# Designing a minibinder against ribonuclease VapC

The target is bacterial ribonuclease VapC.

Target sequence: MIYLDTSALVKLVVREAETVALQTWIRLRAGETFFSSQLARVELVRAVKRAAPDHLDRARGVLAAVALLKIDDRILATAENLPPDVLRSLDAIHLATAFTYLSDVSAFVTYDVRLDEAARSLRIPVESPYLQER

Starting binder: SEEEKIFEEAKEKLEEVLEKAKGKPVEEIKEELKKKLYLWSIGKEFDPDHPEKYEKAEEFIKEQIEKLK

Computed backbone of the complex, before any changes:
Amino acid sequence: MIYLDTSALVKLVVREAETVALQTWIRLRAGETFFSSQLARVELVRAVKRAAPDHLDRARGVLAAVALLKIDDRILATAENLPPDVLRSLDAIHLATAFTYLSDVSAFVTYDVRLDEAARSLRIPVESPYLQER
Amino acid sequence: SEEEKIFEEAKEKLEEVLEKAKGKPVEEIKEELKKKLYLWSIGKEFDPDHPEKYEKAEEFIKEQIEKLK
Repeated sequence: MIYLDTSALVKLVVREAETVALQTWIRLRAGETFFSSQLARVELVRAVKRAAPDHLDRARGVLAAVALLKIDDRILATAENLPPDVLRSLDAIHLATAFTYLSDVSAFVTYDVRLDEAARSLRIPVESPYLQER
Repeated sequence: SEEEKIFEEAKEKLEEVLEKAKGKPVEEIKEELKKKLYLWSIGKEFDPDHPEKYEKAEEFIKEQIEKLK
């Protein structure tokens, strides 16, 4: 399974420098299940409303094409205990969602530096297509 | 050609999805294929120069969805 955080989802909604590389990377892994948190539903829609409101239909389409996991008690408990202690609560929920299924996660896709660093410290496999294609 | 490479990739990856889905209800397989088709179509919309290079792959995926009935 492949986790896409909100920073990755935004690049599928609004064209950015990384968009073509990310889409190509996803296409090559079409046999995988792509998932995220229900938190991404809120974050993506709000980010798109601020930055590119004309793309709201695209944002809803992307959210419908990705499995959005409910933030259940197991994910909440994991999120409250994940290191490091400075991890933001919303970032902890993203990581906890992926960490709950770690044995099946082949990639955690993010472009957020704080999430990247935290995921690597937990030995979660991090990918950032475009940034790694130098 | 890049269209042919994209089509062959789609064919290979779709076969992997269908193989993993053996024994699942047809409606569940269709929903997974529709999700893949949507994510696939994003490349067409964000490639302003050559959207045609994704057309064979899109048609192939649509055909596989129709064959499931």

All structures and binding changes here are computed predictions, unconfirmed by measurement.

## 1. Position 46

The first variant puts aspartate in place of Phe46, which in binder helix 2 touches the target's Leu12, Val14, Arg15 and Thr19. Predicted affinity rises sharply, and this becomes the working design.

Asp46 keeps a backbone hydrogen bond to target Arg15, adding a hydrogen bond to Gln23 and a salt bridge with Arg58. A carboxylate probably suits these polar neighbours better than a ring does.

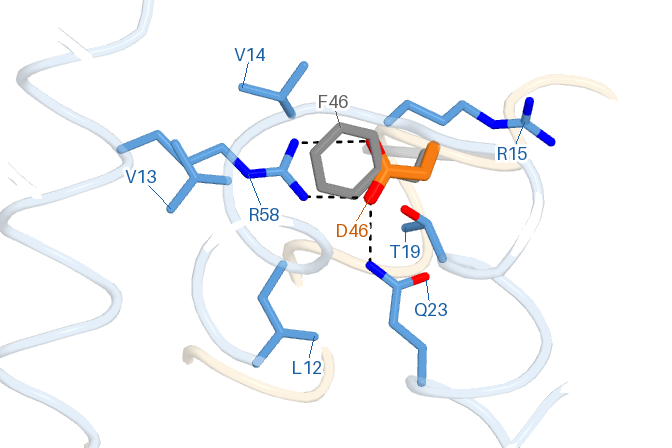
Aspartate (orange) in place of Phe46 (gray), with target residues including Arg15, Gln23 and Arg58 in blue. The close-ups each come from a single predicted structure, whose polar contacts are dashed; the text counts only contacts that most of the models share.

## 2. Position 13

Glutamine goes in place of Lys13, a helix 1 residue that now only grazes target Gly31. The variant is expected to be a much stronger binder and is carried forward.

Gln13 hydrogen-bonds to the target backbone at Leu28, Ala30 and Gly31 and rests against Arg29. Its amide, both donor and acceptor, seems well matched to the backbone exposed where a target helix ends.

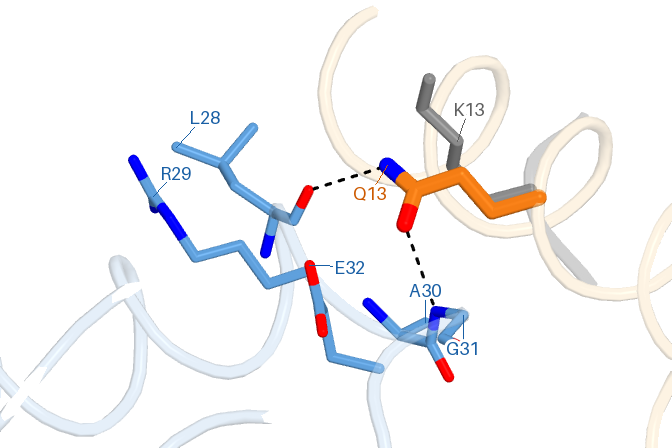
Glutamine in place of Lys13, beside target Leu28 through Glu32.

## 3. Position 54

Next is aspartate in place of Tyr54, which leans on target Arg27 from binder helix 3. The mutation is predicted to weaken binding, so tyrosine stays.

Asp54 forms a salt bridge with Arg27, but the binder's Glu3 and Ile6 lose their contacts with that arginine. The new charge pair may merely displace existing interactions.

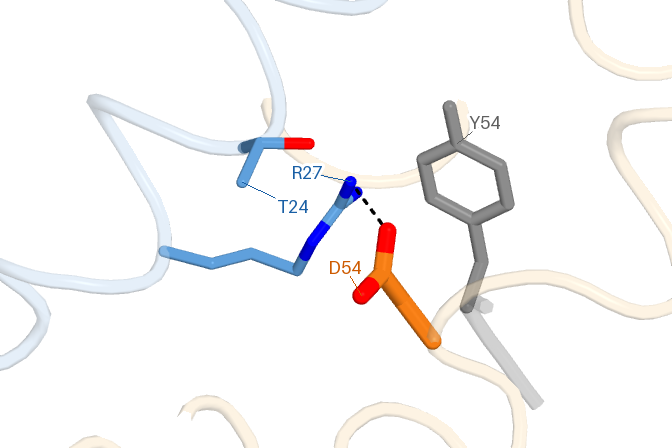
Aspartate in place of Tyr54 near target Thr24 and Arg27, with the earlier binder overlaid on the new pose.

## 4. Position 39

In helix 2, methionine goes in place of Leu39, which sits against target Phe34 and Ala65. Predicted affinity falls steeply, and leucine is retained.

Met39 still reaches Ala65 but trades Phe34 for target Ile26. Branched leucine probably fits this hydrophobic patch better than a longer, flexible chain.

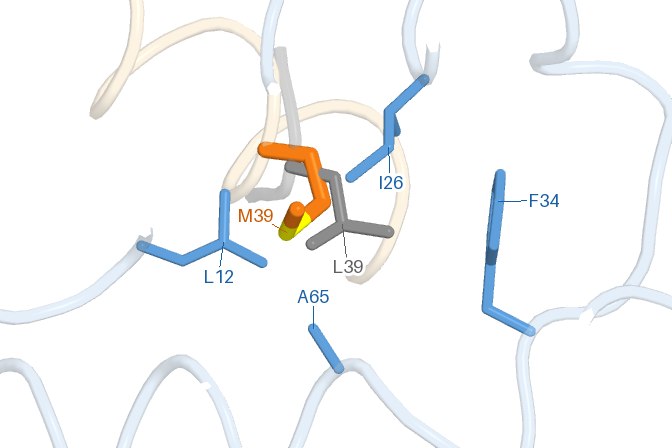
Methionine in place of Leu39, with target Ile26, Phe34 and Ala65.

## 5. Positions 35 and 54

This variant has arginine in place of Lys35 and phenylalanine in place of Tyr54. The original residues touch target Ala65 and Arg27, respectively. The pair is predicted to impair binding severely and is dropped.

No reliable bound arrangement emerges, so contacts cannot explain the result, and neither conservative mutation can be singled out.

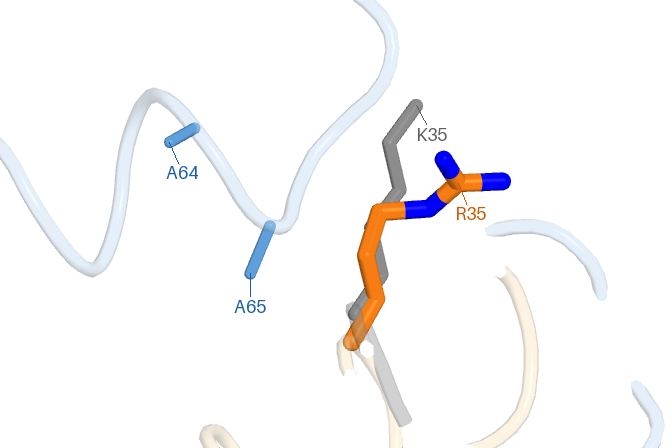
Arginine in place of Lys35, near target Ala64 and Ala65.

## 6. Positions 3 and 38

Leucine goes in place of Glu3, a salt-bridge partner of target Arg27, and phenylalanine in place of Tyr38, which covers target Gly61, Val62 and Ala65 and hydrogen-bonds to the Arg58 backbone. Predicted affinity is essentially unchanged, and the working design stands.

Leu3 lies against Arg27, while Phe38 preserves the ring's packing. The lost salt bridge and hydrogen bond may be dispensable, although the mutations could offset each other.

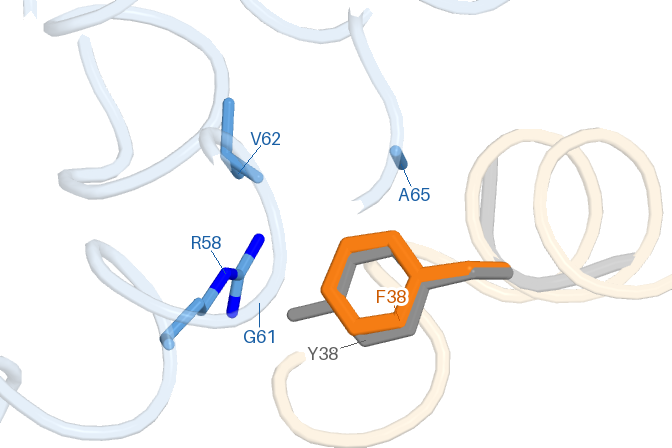
Phenylalanine in place of Tyr38, with target Arg58, Gly61, Val62 and Ala65.

## 7. Positions 40 and 58

The binder receives phenylalanine in place of Trp40, which contacts target Arg27 and Ala30, and isoleucine in place of Glu58, a helix 3 residue without a lasting target contact. Together they are predicted to improve binding, and both enter the working design.

Phe40 keeps the same partners, Ile58 makes no persistent contact, and binder Lys53 now packs against Arg27. The smaller ring may leave more room there, but the two mutations' contributions cannot be separated.

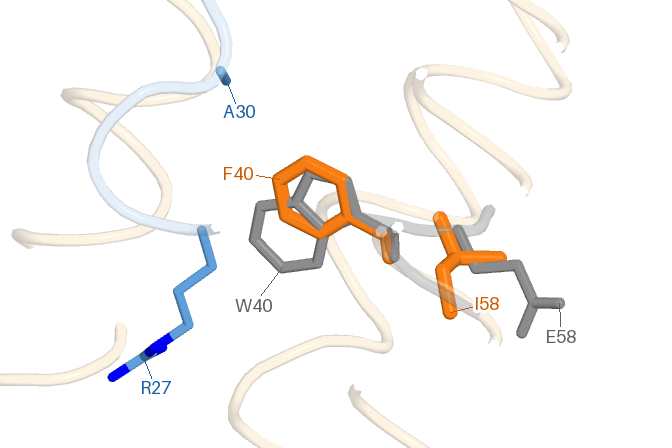
Phenylalanine in place of Trp40 and isoleucine in place of Glu58, with target Arg27 and Ala30.

## 8. Positions 39 and 40

Proline goes in place of Leu39, the neighbour of target Phe34 and Ala65, and tyrosine in place of Phe40, which meets target Arg27 and Ala30. This is expected to be a far weaker binder and is set aside.

Its placement on the target is uncertain. Proline, lacking a backbone amide hydrogen, plausibly disrupts helix 2, though the tyrosine may also contribute.

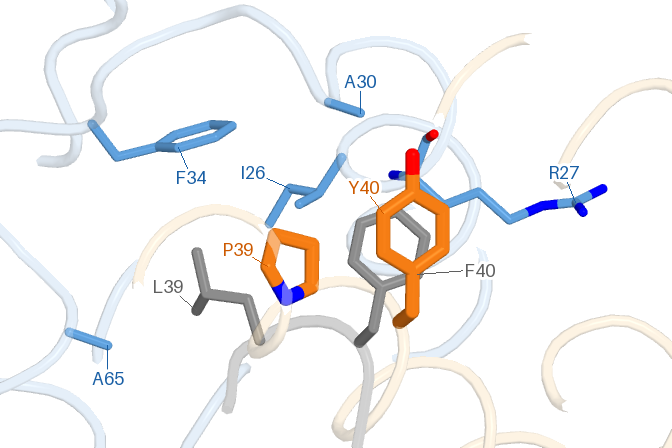
Proline in place of Leu39 and tyrosine in place of Phe40, overlaid on the earlier pose near target Arg27, Ala30, Phe34 and Ala65.

## 9. Position 40

Here leucine stands in place of Phe40, whose ring spans target Arg27 and Ala30. The mutation is predicted to weaken binding greatly, so phenylalanine remains.

Leu40 touches Arg27 but misses Ala30, as does binder Leu14. Since tryptophan and phenylalanine each reach both partners, a broad aromatic face appears useful.

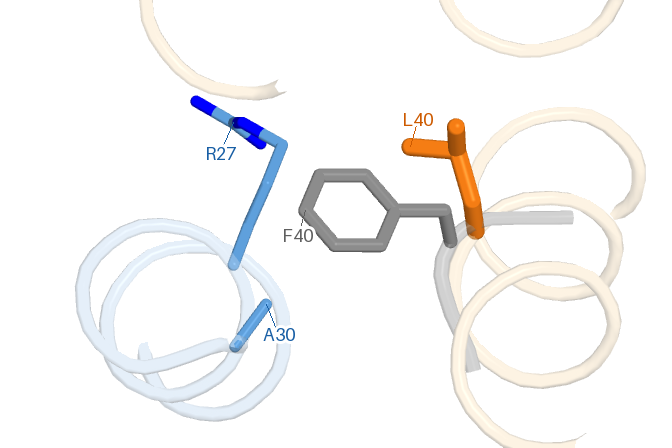
Leucine in place of Phe40, beside target Arg27 and Ala30.

## 10. Position 38

Serine is tried in place of Tyr38, which lies along the target helix from Arg58 to Ala65. Predicted affinity falls a long way, and the variant is discarded.

The complex cannot be modelled with confidence. Serine is probably too small to cover the shallow surface around target Gly61.

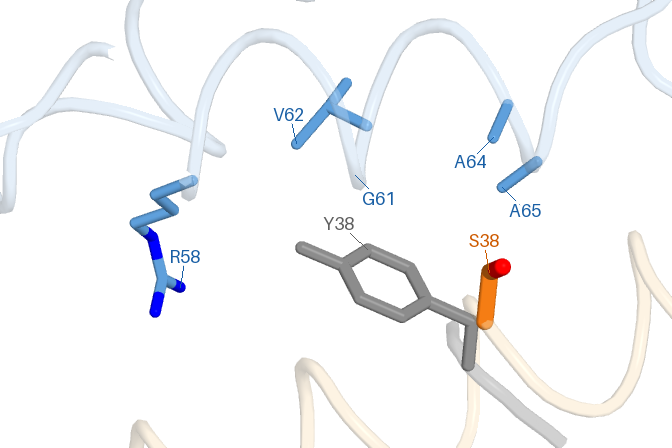
Serine in place of Tyr38, with target Arg58, Gly61, Val62 and Ala65.

## 11. Position 54

This variant carries leucine in place of Tyr54, helix 3's aromatic contact with target Arg27. It is expected to be a much weaker binder and is not kept.

Leu54 still touches Arg27, but binder Glu3 and Ile6 disengage from it, as they do with Asp54. Tyrosine may hold the arginine where helix 1 can reach it.

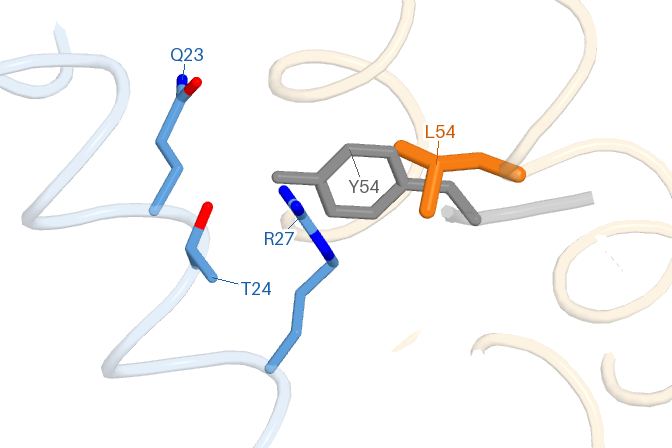
Leucine in place of Tyr54, near target Gln23, Thr24 and Arg27.

## 12. Position 14

On helix 1, glutamine goes in place of Leu14, which rests on target Ala30. The change is predicted to impair binding substantially, and leucine stays.

Gln14 only brushes target Ala30 and Gly31, while binder Gln13 loses its hydrogen bonds to Leu28 and Ala30. Leucine's nonpolar packing likely helps seat its neighbour against the loop.

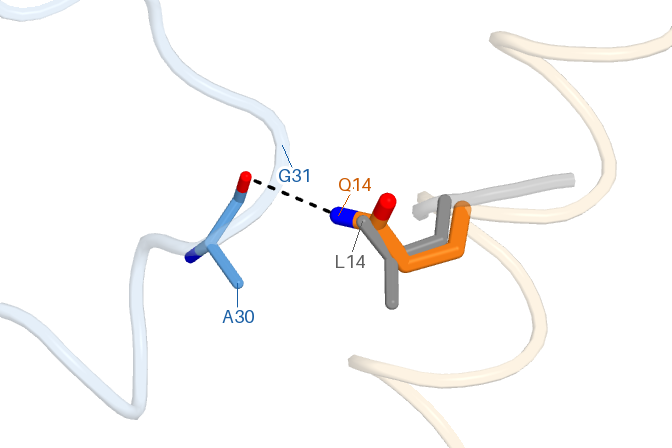
Glutamine in place of Leu14, beside target Ala30 and Gly31.

## 13. Positions 13 and 38

Methionine in place of Gln13 accompanies arginine in place of Tyr38. The glutamine bonds to the target backbone around Ala30, and the tyrosine covers the helix around Gly61. Predicted affinity falls sharply, so neither mutation is adopted.

Met13 touches target Ala30 and Gly31 without hydrogen bonding. Arg38 loses target Val62 and the bond to the Arg58 backbone. Either mutation could account for the decline.

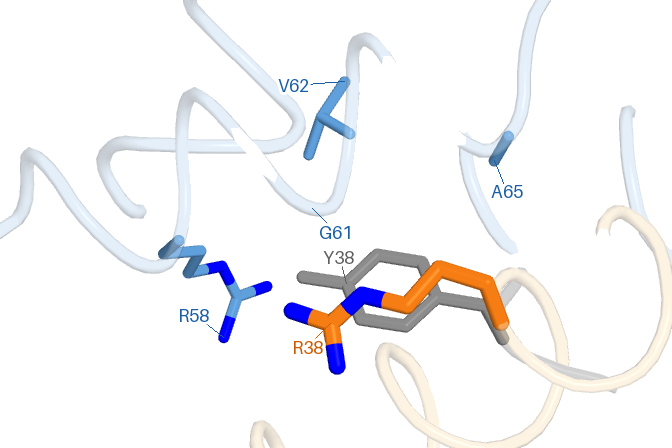
Arginine in place of Tyr38, with target Arg58, Gly61, Val62 and Ala65.

## 14. Positions 13 and 53

Arginine goes in place of Gln13, which bonds to target Leu28, Ala30 and Gly31, and aspartate in place of Lys53, which packs and forms a backbone hydrogen bond with target Arg27. The combination is predicted to weaken binding greatly and is abandoned.

Arg13 rests on Ala30 without glutamine's bonds, and Asp53 has no stable contact despite a charge complementary to Arg27. Both losses may matter.

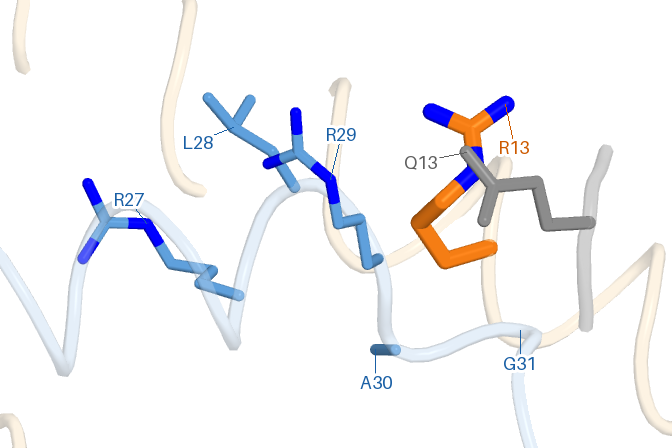
Arginine in place of Gln13, alongside target Arg27 through Gly31.

## 15. Positions 6 and 36

Valine is put in place of both Ile6, which touches target Arg27 and Leu28, and Lys36, which hydrogen-bonds to the target backbone at Ala30 and Glu32. The result is expected to be a far weaker binder, leaving the working design unchanged.

Val6 scarcely reaches Arg27, and Val36 meets Ala30 without those bonds. Shorter reach and a missing donor are plausible causes, but neither is tested alone.

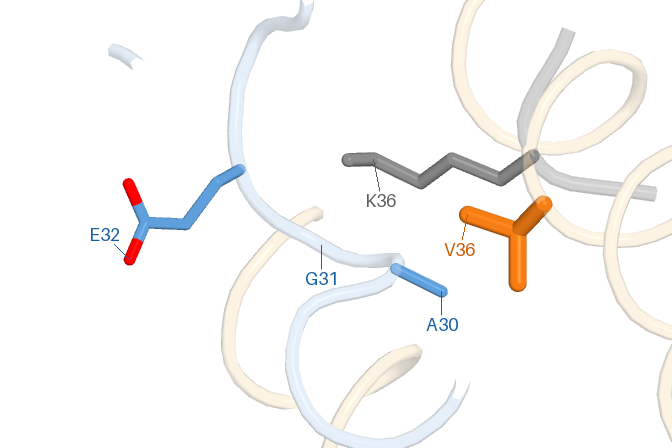
Valine in place of Lys36, with target Ala30, Gly31 and Glu32.

## 16. Position 46

Tyrosine goes in place of Asp46, which engages target Arg15, Thr19, Gln23 and Arg58. Predicted affinity falls markedly, and aspartate is kept.

Tyr46 hydrogen-bonds to target Arg58 and the Val13 backbone, but lacks the salt bridge and the Gln23 bond. With both aromatic residues trailing aspartate, this site seems to prefer a compact negative group.

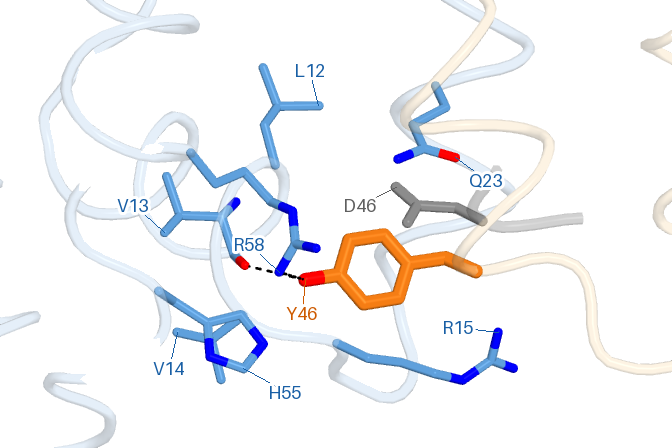
Tyrosine in place of Asp46, among target Val13, Arg15, Gln23 and Arg58.

## 17. Position 39

With Phe40 and Ile58 now in the binder, methionine is tried in place of Leu39, still the partner of target Phe34 and Ala65. It is predicted to impair binding heavily and is not carried forward.

Met39 again keeps Ala65 and loses Phe34, supporting the inference that leucine's shape matters beyond its hydrophobicity.

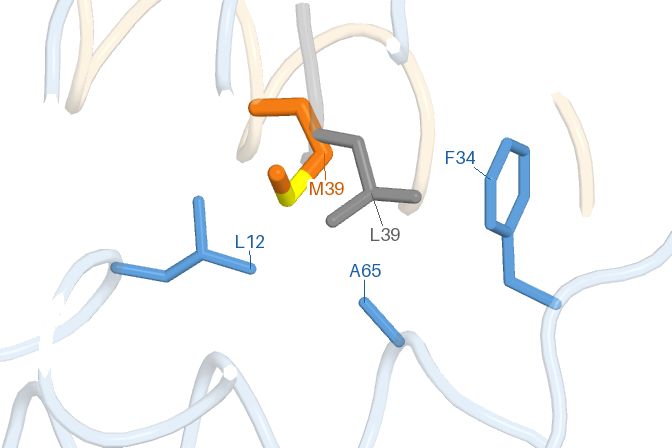
Methionine in place of Leu39, with target Leu12, Phe34 and Ala65.

## 18. Positions 42 and 45

Helix 2 takes tyrosine in place of Ile42, which lies against target Arg58, and tryptophan in place of Glu45, which forms a salt bridge with it. Predicted affinity falls steeply, and both original residues stay.

No dependable binding geometry is found. Crowding or the loss of charge could be responsible, but there are no contacts to tell these apart.

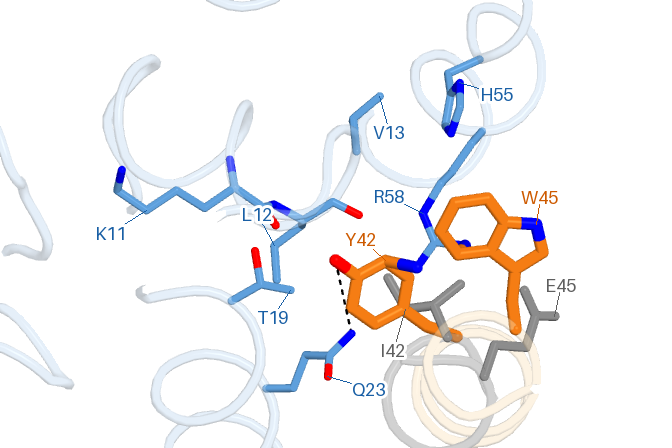
Tyrosine in place of Ile42 and tryptophan in place of Glu45, near target Leu12, Gln23, His55 and Arg58.

## What the predictions favor

The best design is variant 7, combining Asp46, Gln13, Phe40 and Ile58. Its interface is confidently modelled, and it is expected to be a much stronger binder than the starting design.

Final binder: SEEEKIFEEAKEQLEEVLEKAKGKPVEEIKEELKKKLYLFSIGKEDDPDHPEKYEKAIEFIKEQIEKLK

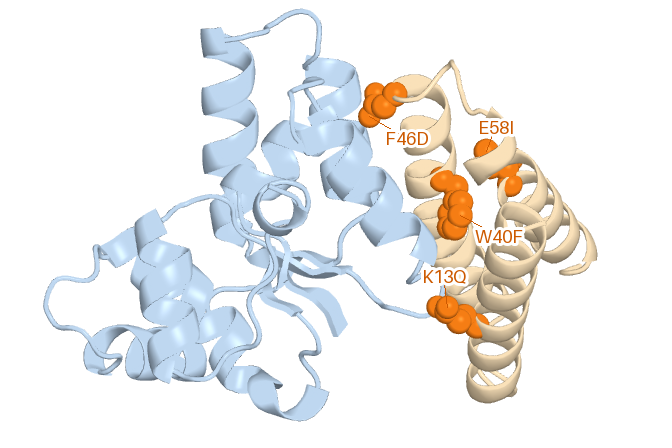
The final complex, with the target pale blue, the binder pale orange and side chains that differ from the start as orange spheres.

The largest predicted gains come from well-placed polar groups on the binder: a small acid at position 46 facing target Gln23 and Arg58, and an amide at 13 for the target backbone around Ala30. For packing, the predictions favor leucine at 14 and 39, an aromatic ring at 38 over target Gly61, and phenylalanine at 40 with tyrosine at 54 around target Arg27. They also support keeping binder Ile6, Lys35, Lys36, Ile42, Glu45 and Lys53, though only through paired mutations.

They disfavor rings at 46, methionine at 39, glutamine at 14, nonaromatic replacements at 38, 40 or 54, and probably proline within helix 2.